# Nanobody design against sterol binding protein from Thermoplasmata

Target sequence: MTMEEQLRGLIDKFNKKMAEDEKMRDEVKHLTKTVNIDLDTEKYSFKLENAEIFDFSCTALNEADVVITSTPENLQKLLDKELRPMRAYLTKKITIKGKIQDLMFLKKFF

Starting nanobody, numbered sequentially like the target: QVQLQESGGGLVQAGGSLRLSCTYSGQIPDILALGWFRQAPGKERETVATIEVPTGLTQYADAVKGRFTISRDNAKDTVYLEMNSLKPEDTAVYYCASLTVDDDDDVSWNWGQGTQVTVSS

Predicted complex (target, then binder):
């Protein structure tokens, strides 16, 4: 399964969770963010608004509110649950440019 | 758990300066971020400045940009808030805080006791 396919799957799970869980939706519905994911050789982007992720693309936005930087290998470990999001951030397996609150979104997304 | 001790608060004239210090101890490798928050009477606690531990990236509330500086001394396990050009609006209790992660990847803020800063006109 390609990284693109896995990321689209993760977005679908997130959006389904937000549609089904009012409490969790309320925790994130105030966020309006543009997000870049930069994996060196691969770039992705999407938008978060009103507790929904949309406009997924295999390109980077010129400017994004949040920039998540990692490697394909480390992102794959996150997707496989071999690496936990906050531990990945602590050990620099991923880096995040954005506001400190965006770390909480990272945990909910992965 | 991380333990936090603030110092450096007090009374200062408008236009003056103060430096707050916060010594942190305990499970230091588990700290994601350190910060200063403040709470004025009748208001909610608000973010003043934060520093991310892995990257050193700093962020500031708009009201303090250009006047306040957060910094960290890793050798002394201390985070500082240098406050310049103080205004009466900066009067508040200032709290040092750490954002920590546990073994279950759950995060929480830990708070110091707070130190009063009063800026007289």
């Amino acid at each position: 399964m390609t990284m693109e396919e896995q990321l689209r799957g993760l977005i679908d799970k997130f959006n389904k969770k937000m549609a089904e869980d009012e409490k969790m939706r309320d925790e994130v519905k105030h966020l309006t963010k543009t997000v870049n994911i930069d994996l060196d050789t691969e770039k992705y982007s999407f938008k978060l608004e009103n507790a929904e992720i949309f406009d997924f693309s295999c390109t980077a936005l010129n400017e994004a509110d949040v920039v998540i930087t990692s490697t394909p290998e480390n992102l794959q470990k996150l997707l496989d649950k071999e690496l936990r999001p906050m531990r990945a951030y602590l050990t620099k397996k991923i880096t995040i440019k954005g506001k400190i609150q965006d770390l909480m979104f990272l945990k909910k997304f992965f | 758990q991380v333990q936090l001790q603030e110092s450096g608060g007090g009374l200062v004239q408008a236009g003056g300066s103060l430096r707050l210090s916060c010594t942190y101890s305990g499970q230091i490798p588990d700290i994601l971020a350190l910060g200063w928050f403040r709470q004025a009477p009748g208001k909610e606690r608000e973010t003043v400045a934060t520093i991310e531990v892995p990257t050193g990236l700093t962020q500031y509330a708009d009201a303090v940009k250009g006047r306040f500086t957060i910094s960290r001394d890793n050798a002394k396990d201390t985070v500082y808030l240098e406050m310049n050009s103080l205004k009466p609006e900066d009067t508040a209790v200032y709290y040092c805080a750490s954002l920590t992660v546990d073994d279950d990847d759950d995060v929480s803020w830990n708070w110091g006791q707070g130190t009063q800063v009063t800026v007289s006109s």

All structures and binding effects described here are predicted by computation, not measured in a laboratory.

## Asp105Ala

Asp105Ala is far inferior to the starting design by the score. In the binder's CDR3, Asp105 packs against target Arg84 and Met86 and hydrogen-bonds to the backbone of Met86 and Arg87, while its own backbone bonds to target Lys107. Alanine has no side-chain acceptor, which probably explains why no reliable pose emerges.

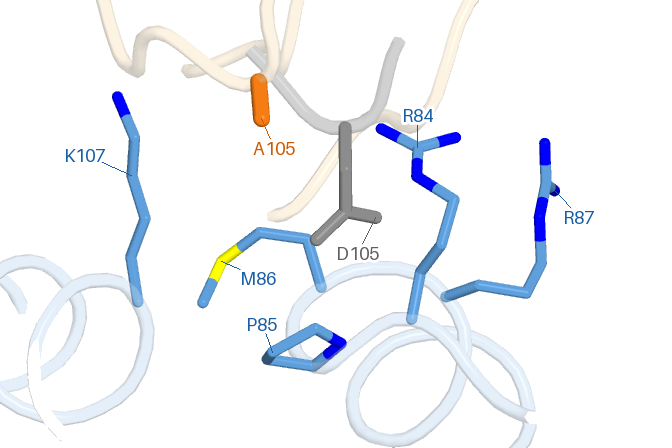
Asp105Ala, with the old side chain gray, the new one orange, and target Arg84, Pro85, Met86, Arg87 and Lys107 blue. Here and below, any dashes link polar atoms that lie close in one sampled model; some don't hold up in repeat predictions, and the text doesn't count them.

## Gln59Leu

By the score, Gln59Leu is far inferior, and its placement is uncertain. Gln59 in CDR2 hydrogen-bonds to the backbone of target Gly98 and rests against Lys99. Leucine is similar in size but lacks the amide, suggesting that this target loop needs a polar partner.

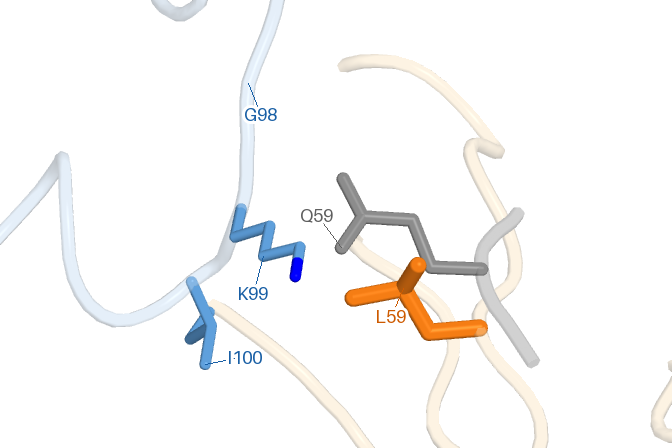
Gln59Leu beside target Gly98, Lys99 and Ile100.

## Asp104Lys

Asp104Lys scores level with the starting design, which remains the working design. Either side chain at this CDR3 position only grazes target Arg84 and Lys107, which may be why reversing the charge matters so little.

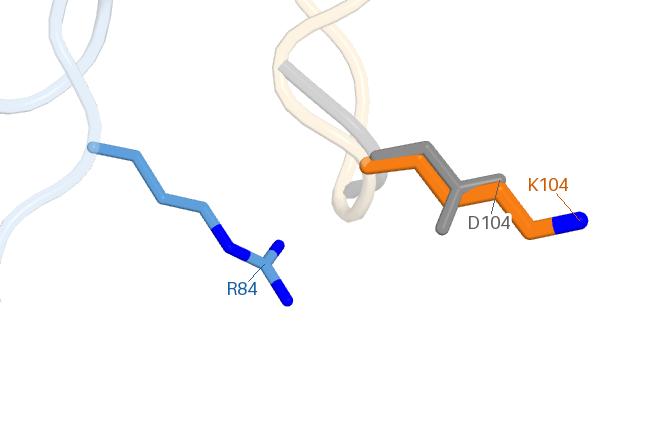
Asp104Lys near target Arg84.

## Asp30Leu + Asp105Ser

This mutant is far inferior by the score and has no dependable pose. Leucine cannot form the salt bridge between CDR1's Asp30 and target Arg87, and serine is shorter than Asp105 and uncharged. Either loss could be responsible.

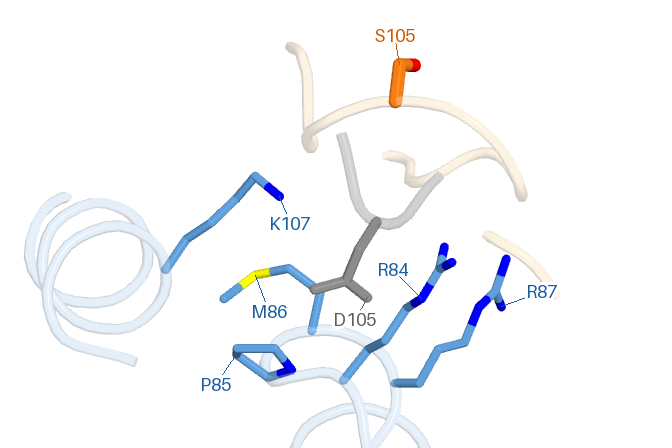
Asp105Ser laid onto the earlier design's pose, with target Arg84, Met86, Arg87 and Lys107.

## Pro54Gly

The score rates Pro54Gly inferior, and the model cannot place it confidently. Pro54 in CDR2 lies against target Tyr89. Glycine removes that ring and frees the backbone, so both packing and loop shape may suffer.

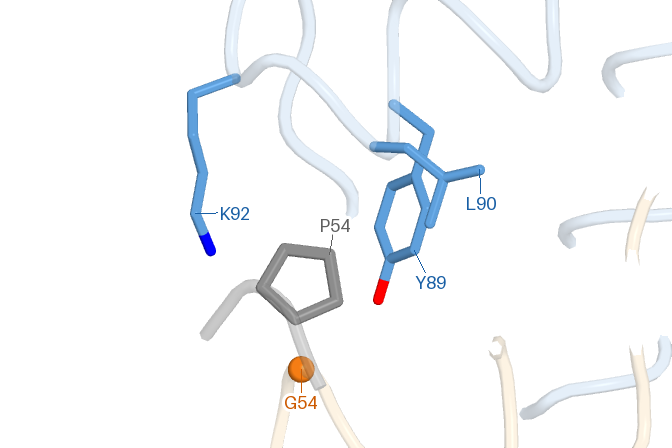
Pro54Gly with target Tyr89, Leu90 and Lys92.

## Asp104Phe + Val107Pro

This pair is superior by the score and becomes the working design. Binder Phe104 makes a backbone hydrogen bond to target Lys107, which the aspartate only brushed. Binder Pro107 keeps valine's packing on target Met86 and Met104, and binder Leu32 now reaches Met86. Proline may steady CDR3, but neither edit is tested alone.

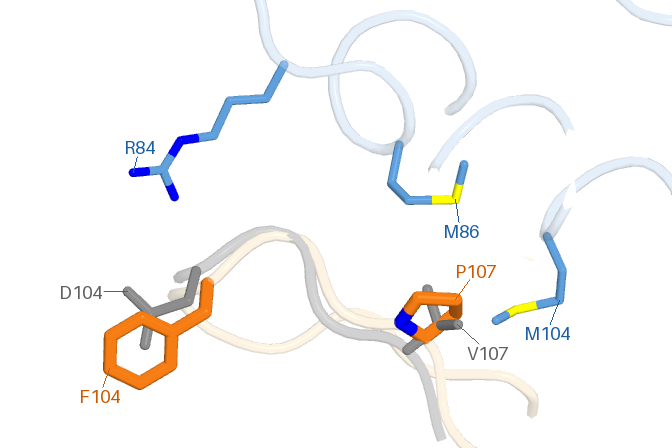
Asp104Phe + Val107Pro with target Arg84, Met86 and Met104.

## Asp102Trp + Phe104Glu

Against the working design, this mutant is far inferior by the score. Binder Asp102 has only slight contact with target Arg87, and Phe104 bonds to target Lys107 through its backbone. The mutant yields no trustworthy pose. Tryptophan's bulk or the loss of phenylalanine could disturb CDR3, but the contacts do not settle it.

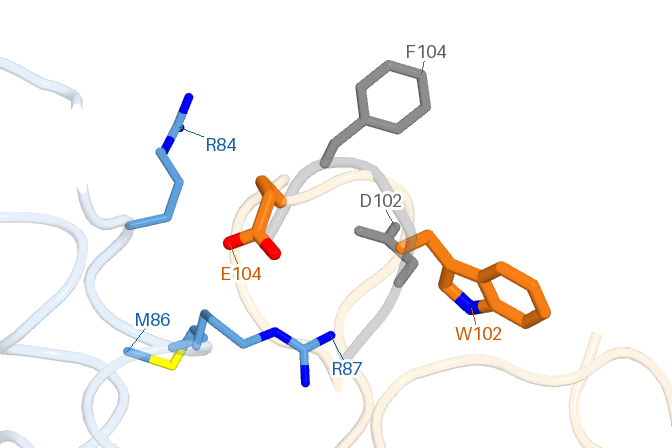
Asp102Trp + Phe104Glu with target Arg84, Met86 and Arg87.

## Glu52Gln

Glu52Gln proves superior by the score and is carried forward. Glu52 in CDR2 hydrogen-bonds to target Tyr89 and packs on Ile100. Glutamine keeps these contacts, packs on Tyr89 too, and bonds to the backbone of target Ile96 and Gly98. Binder Ala33 also settles against Ile100. An amide can donate hydrogen bonds to backbone carbonyls where a carboxylate cannot, a likely source of the gain.

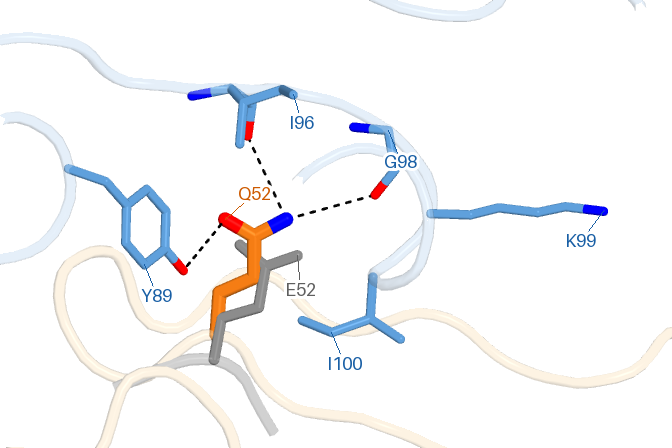
Glu52Gln among target Tyr89, Ile96, Gly98, Lys99 and Ile100.

## Leu99Thr + Asp105Ile

Together these edits are far inferior by the score, leaving the pose unresolved. Leu99 in CDR3 now only skims target Ile100 and Leu103. Isoleucine cannot reproduce Asp105's side-chain hydrogen bonds, which fits the earlier results at that position, though threonine may contribute too.

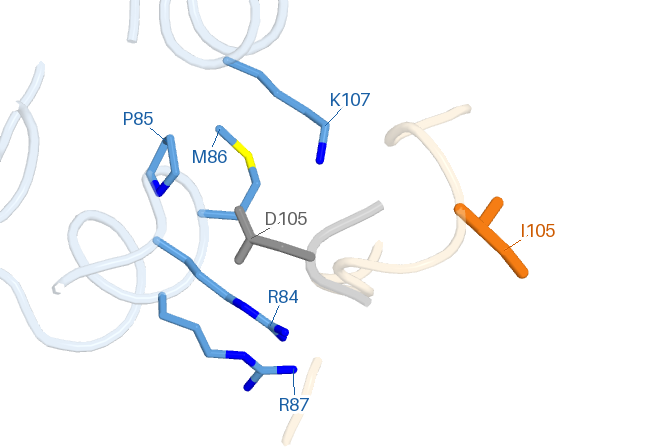
Asp105Ile laid onto the earlier design's pose, with target Arg84, Met86, Arg87 and Lys107.

## Leu99Gln

Leu99Gln is far inferior by the score, with no convincing pose. Leucine's light contact with target Ile100 and Leu103 does not explain so large a drop. It may support CDR3 or provide a nonpolar surface that a polar residue cannot.

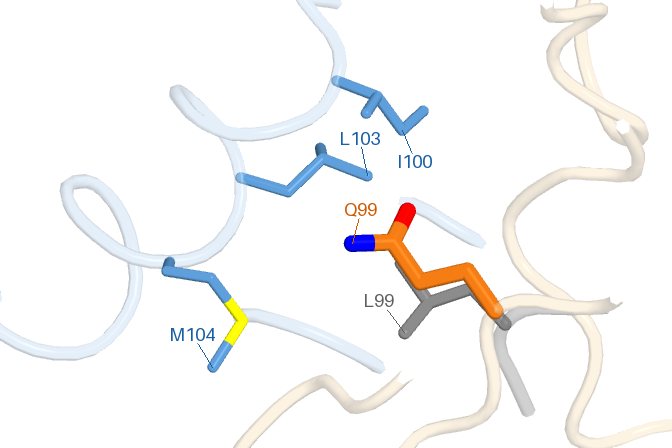
Leu99Gln laid onto the earlier design's pose, beside target Ile100, Leu103 and Met104.

## Leu32Trp

The score marks Leu32Trp as far inferior. Leu32 in CDR1 nestles against target Tyr89 and Leu90, with a backbone hydrogen bond to Tyr89. Tryptophan may be too large for this space, and the complex is no longer modelled reliably.

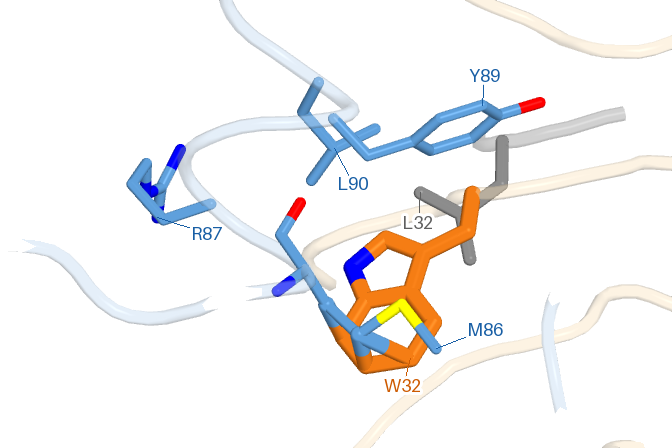
Leu32Trp with target Met86, Arg87, Tyr89 and Leu90.

## Leu32Tyr + Pro107Gly

This combination is far inferior by the score and gives no settled pose. Tyrosine puts a large ring where binder Leu32 meets target Tyr89 and Leu90, while glycine removes the proline that covers target Met86 and Met104. Crowding and lost packing are both plausible.

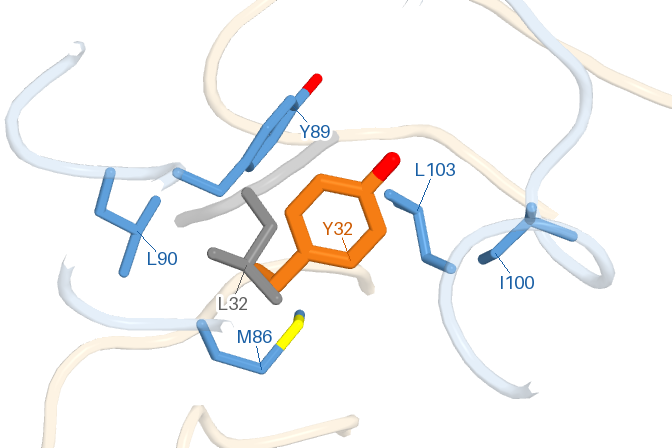
Leu32Tyr with target Met86, Tyr89, Leu90, Ile100 and Leu103.

## Pro29Ser

Pro29Ser comes out superior by the score and joins the working design. Pro29 in CDR1 has no lasting target contact, and serine just brushes target Leu90. In CDR2, Thr55 gains packing on target Tyr89, and Gln59 packs on Lys99 and bonds to the Ile100 backbone, while Pro54 leaves Leu90 and Lys92. The benefit seems indirect, perhaps through a small shift in how the binder sits.

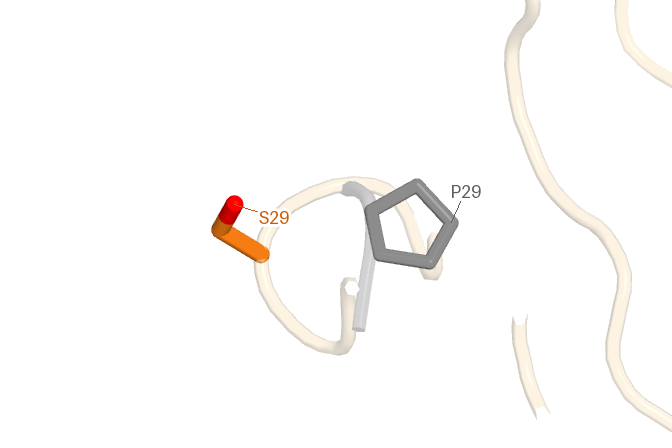
Pro29Ser, with the old binder laid onto the new pose and no target residue close enough to draw.

## Asp105Asn

Asp105Asn is far inferior by the score. Asparagine keeps the backbone bond to target Lys107 but loses aspartate's contacts with Arg84, Met86 and Arg87. Binder Asp103 trades its hydrogen bond to Arg84 for packing, and Pro107 leaves Met86. Binder Asp106 gains a salt bridge to target Lys108 but nears the like-charged Glu27.

Since asparagine nearly matches aspartate in shape, the carboxylate itself appears essential. It probably caps the target helix starting around Pro85, where exposed backbone NH groups welcome a negative charge.

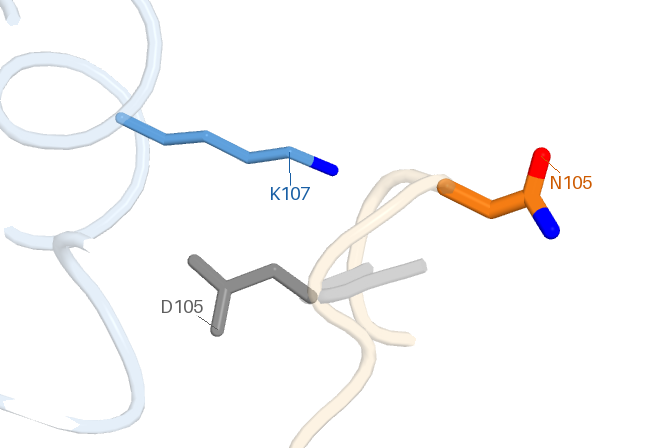
Asp105Asn near target Lys107, with the old binder laid onto the new pose.

## Ala33Gly

Ala33Gly leaves the score about unchanged and is not kept. Both residues at this CDR1 position barely reach target Ile100. Binder Leu32 gains contacts with target Met86, Tyr89 and Leu103, while CDR2 loses some with Tyr89 and Ile100, apparently an even trade.

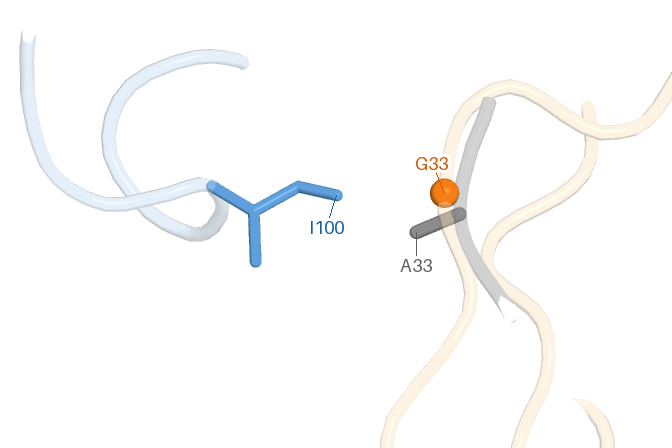
Ala33Gly beside target Ile100.

## Ile31Asn

By the score, Ile31Asn is far inferior. Old and new side chains alike only graze target Leu90, yet binder Leu57 loses its packing on target Lys97, and Val101 its packing on Arg87 and Leu90. Isoleucine may support CDR1 from within and so position neighbouring loops.

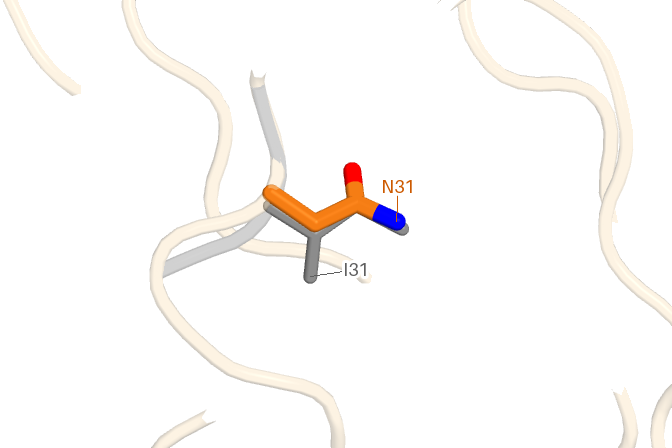
Ile31Asn, with no target residue close enough to draw.

## Ser29Gly + Thr55Asn

This mutant scores on a par with the working design, which stays as it is. Glycine, like serine, skims target Leu90. Asn55 exchanges threonine's hydrogen bond and packing with target Tyr89 for a bond to the Ile96 backbone, and binder Val101 stops packing on Arg87. These changes may offset one another.

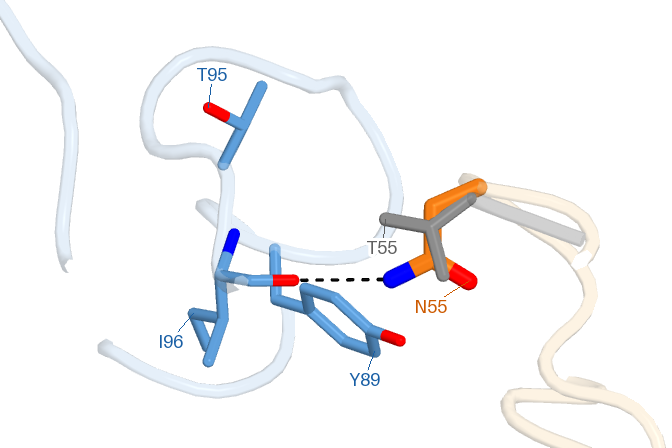
Thr55Asn with target Tyr89, Thr95 and Ile96.

## Val101Tyr

Val101Tyr is far inferior by the score. Val101 in CDR3 packs on target Met86, Arg87 and Leu90, and its backbone bonds to Arg87. Tyrosine retains only Met86 and Leu90. In CDR2, Pro54 gains contact with target Leu90 and Lys92, but Thr50, Thr55 and Leu57 lose packing on Ile100, Tyr89 and Lys97, respectively. The larger ring probably displaces the binder.

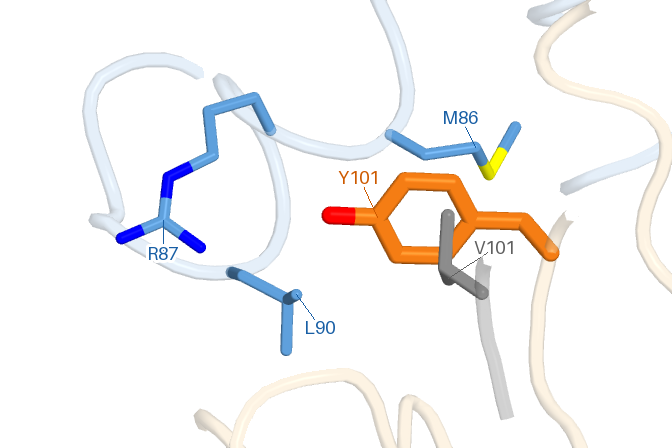
Val101Tyr against target Met86, Arg87 and Leu90.

## The resulting design

The best design carries Pro29Ser + Glu52Gln + Asp104Phe + Val107Pro. It is far superior to the start by the score, and its interface is predicted with confidence.

Final sequence: QVQLQESGGGLVQAGGSLRLSCTYSGQISDILALGWFRQAPGKERETVATIQVPTGLTQYADAVKGRFTISRDNAKDTVYLEMNSLKPEDTAVYYCASLTVDDFDDPSWNWGQGTQVTVSS

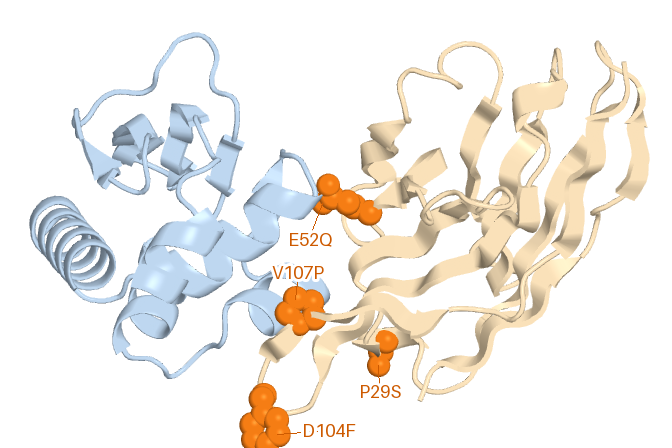
The whole final complex, with the target pale blue, the binder pale orange, and side chains that differ from the start as orange spheres.

## What the target wants

The predictions favor aspartate at binder position 105, facing the backbone of target Met86 and Arg87; even asparagine is a poor substitute. Salt bridges from binder Asp30 to Arg87 and Asp106 to Lys107 accompany it, though neither is tested alone.

Along the target's Ile96 to Ile100 stretch, they favor side chains that can donate hydrogen bonds to the backbone, as binder Gln52 and Gln59 can. The target's Met86, Tyr89, Leu90 and Met104 suit compact nonpolar partners: binder Leu32, Pro54, Val101 and Pro107.

The modelled results argue against large aromatics at binder positions 32 and 101, glycine at 54, and polar replacements for Ile31 and Leu99, despite their slight target contact. Positions 29, 33, 55 and 104 appear more tolerant, with serine favored over proline at 29.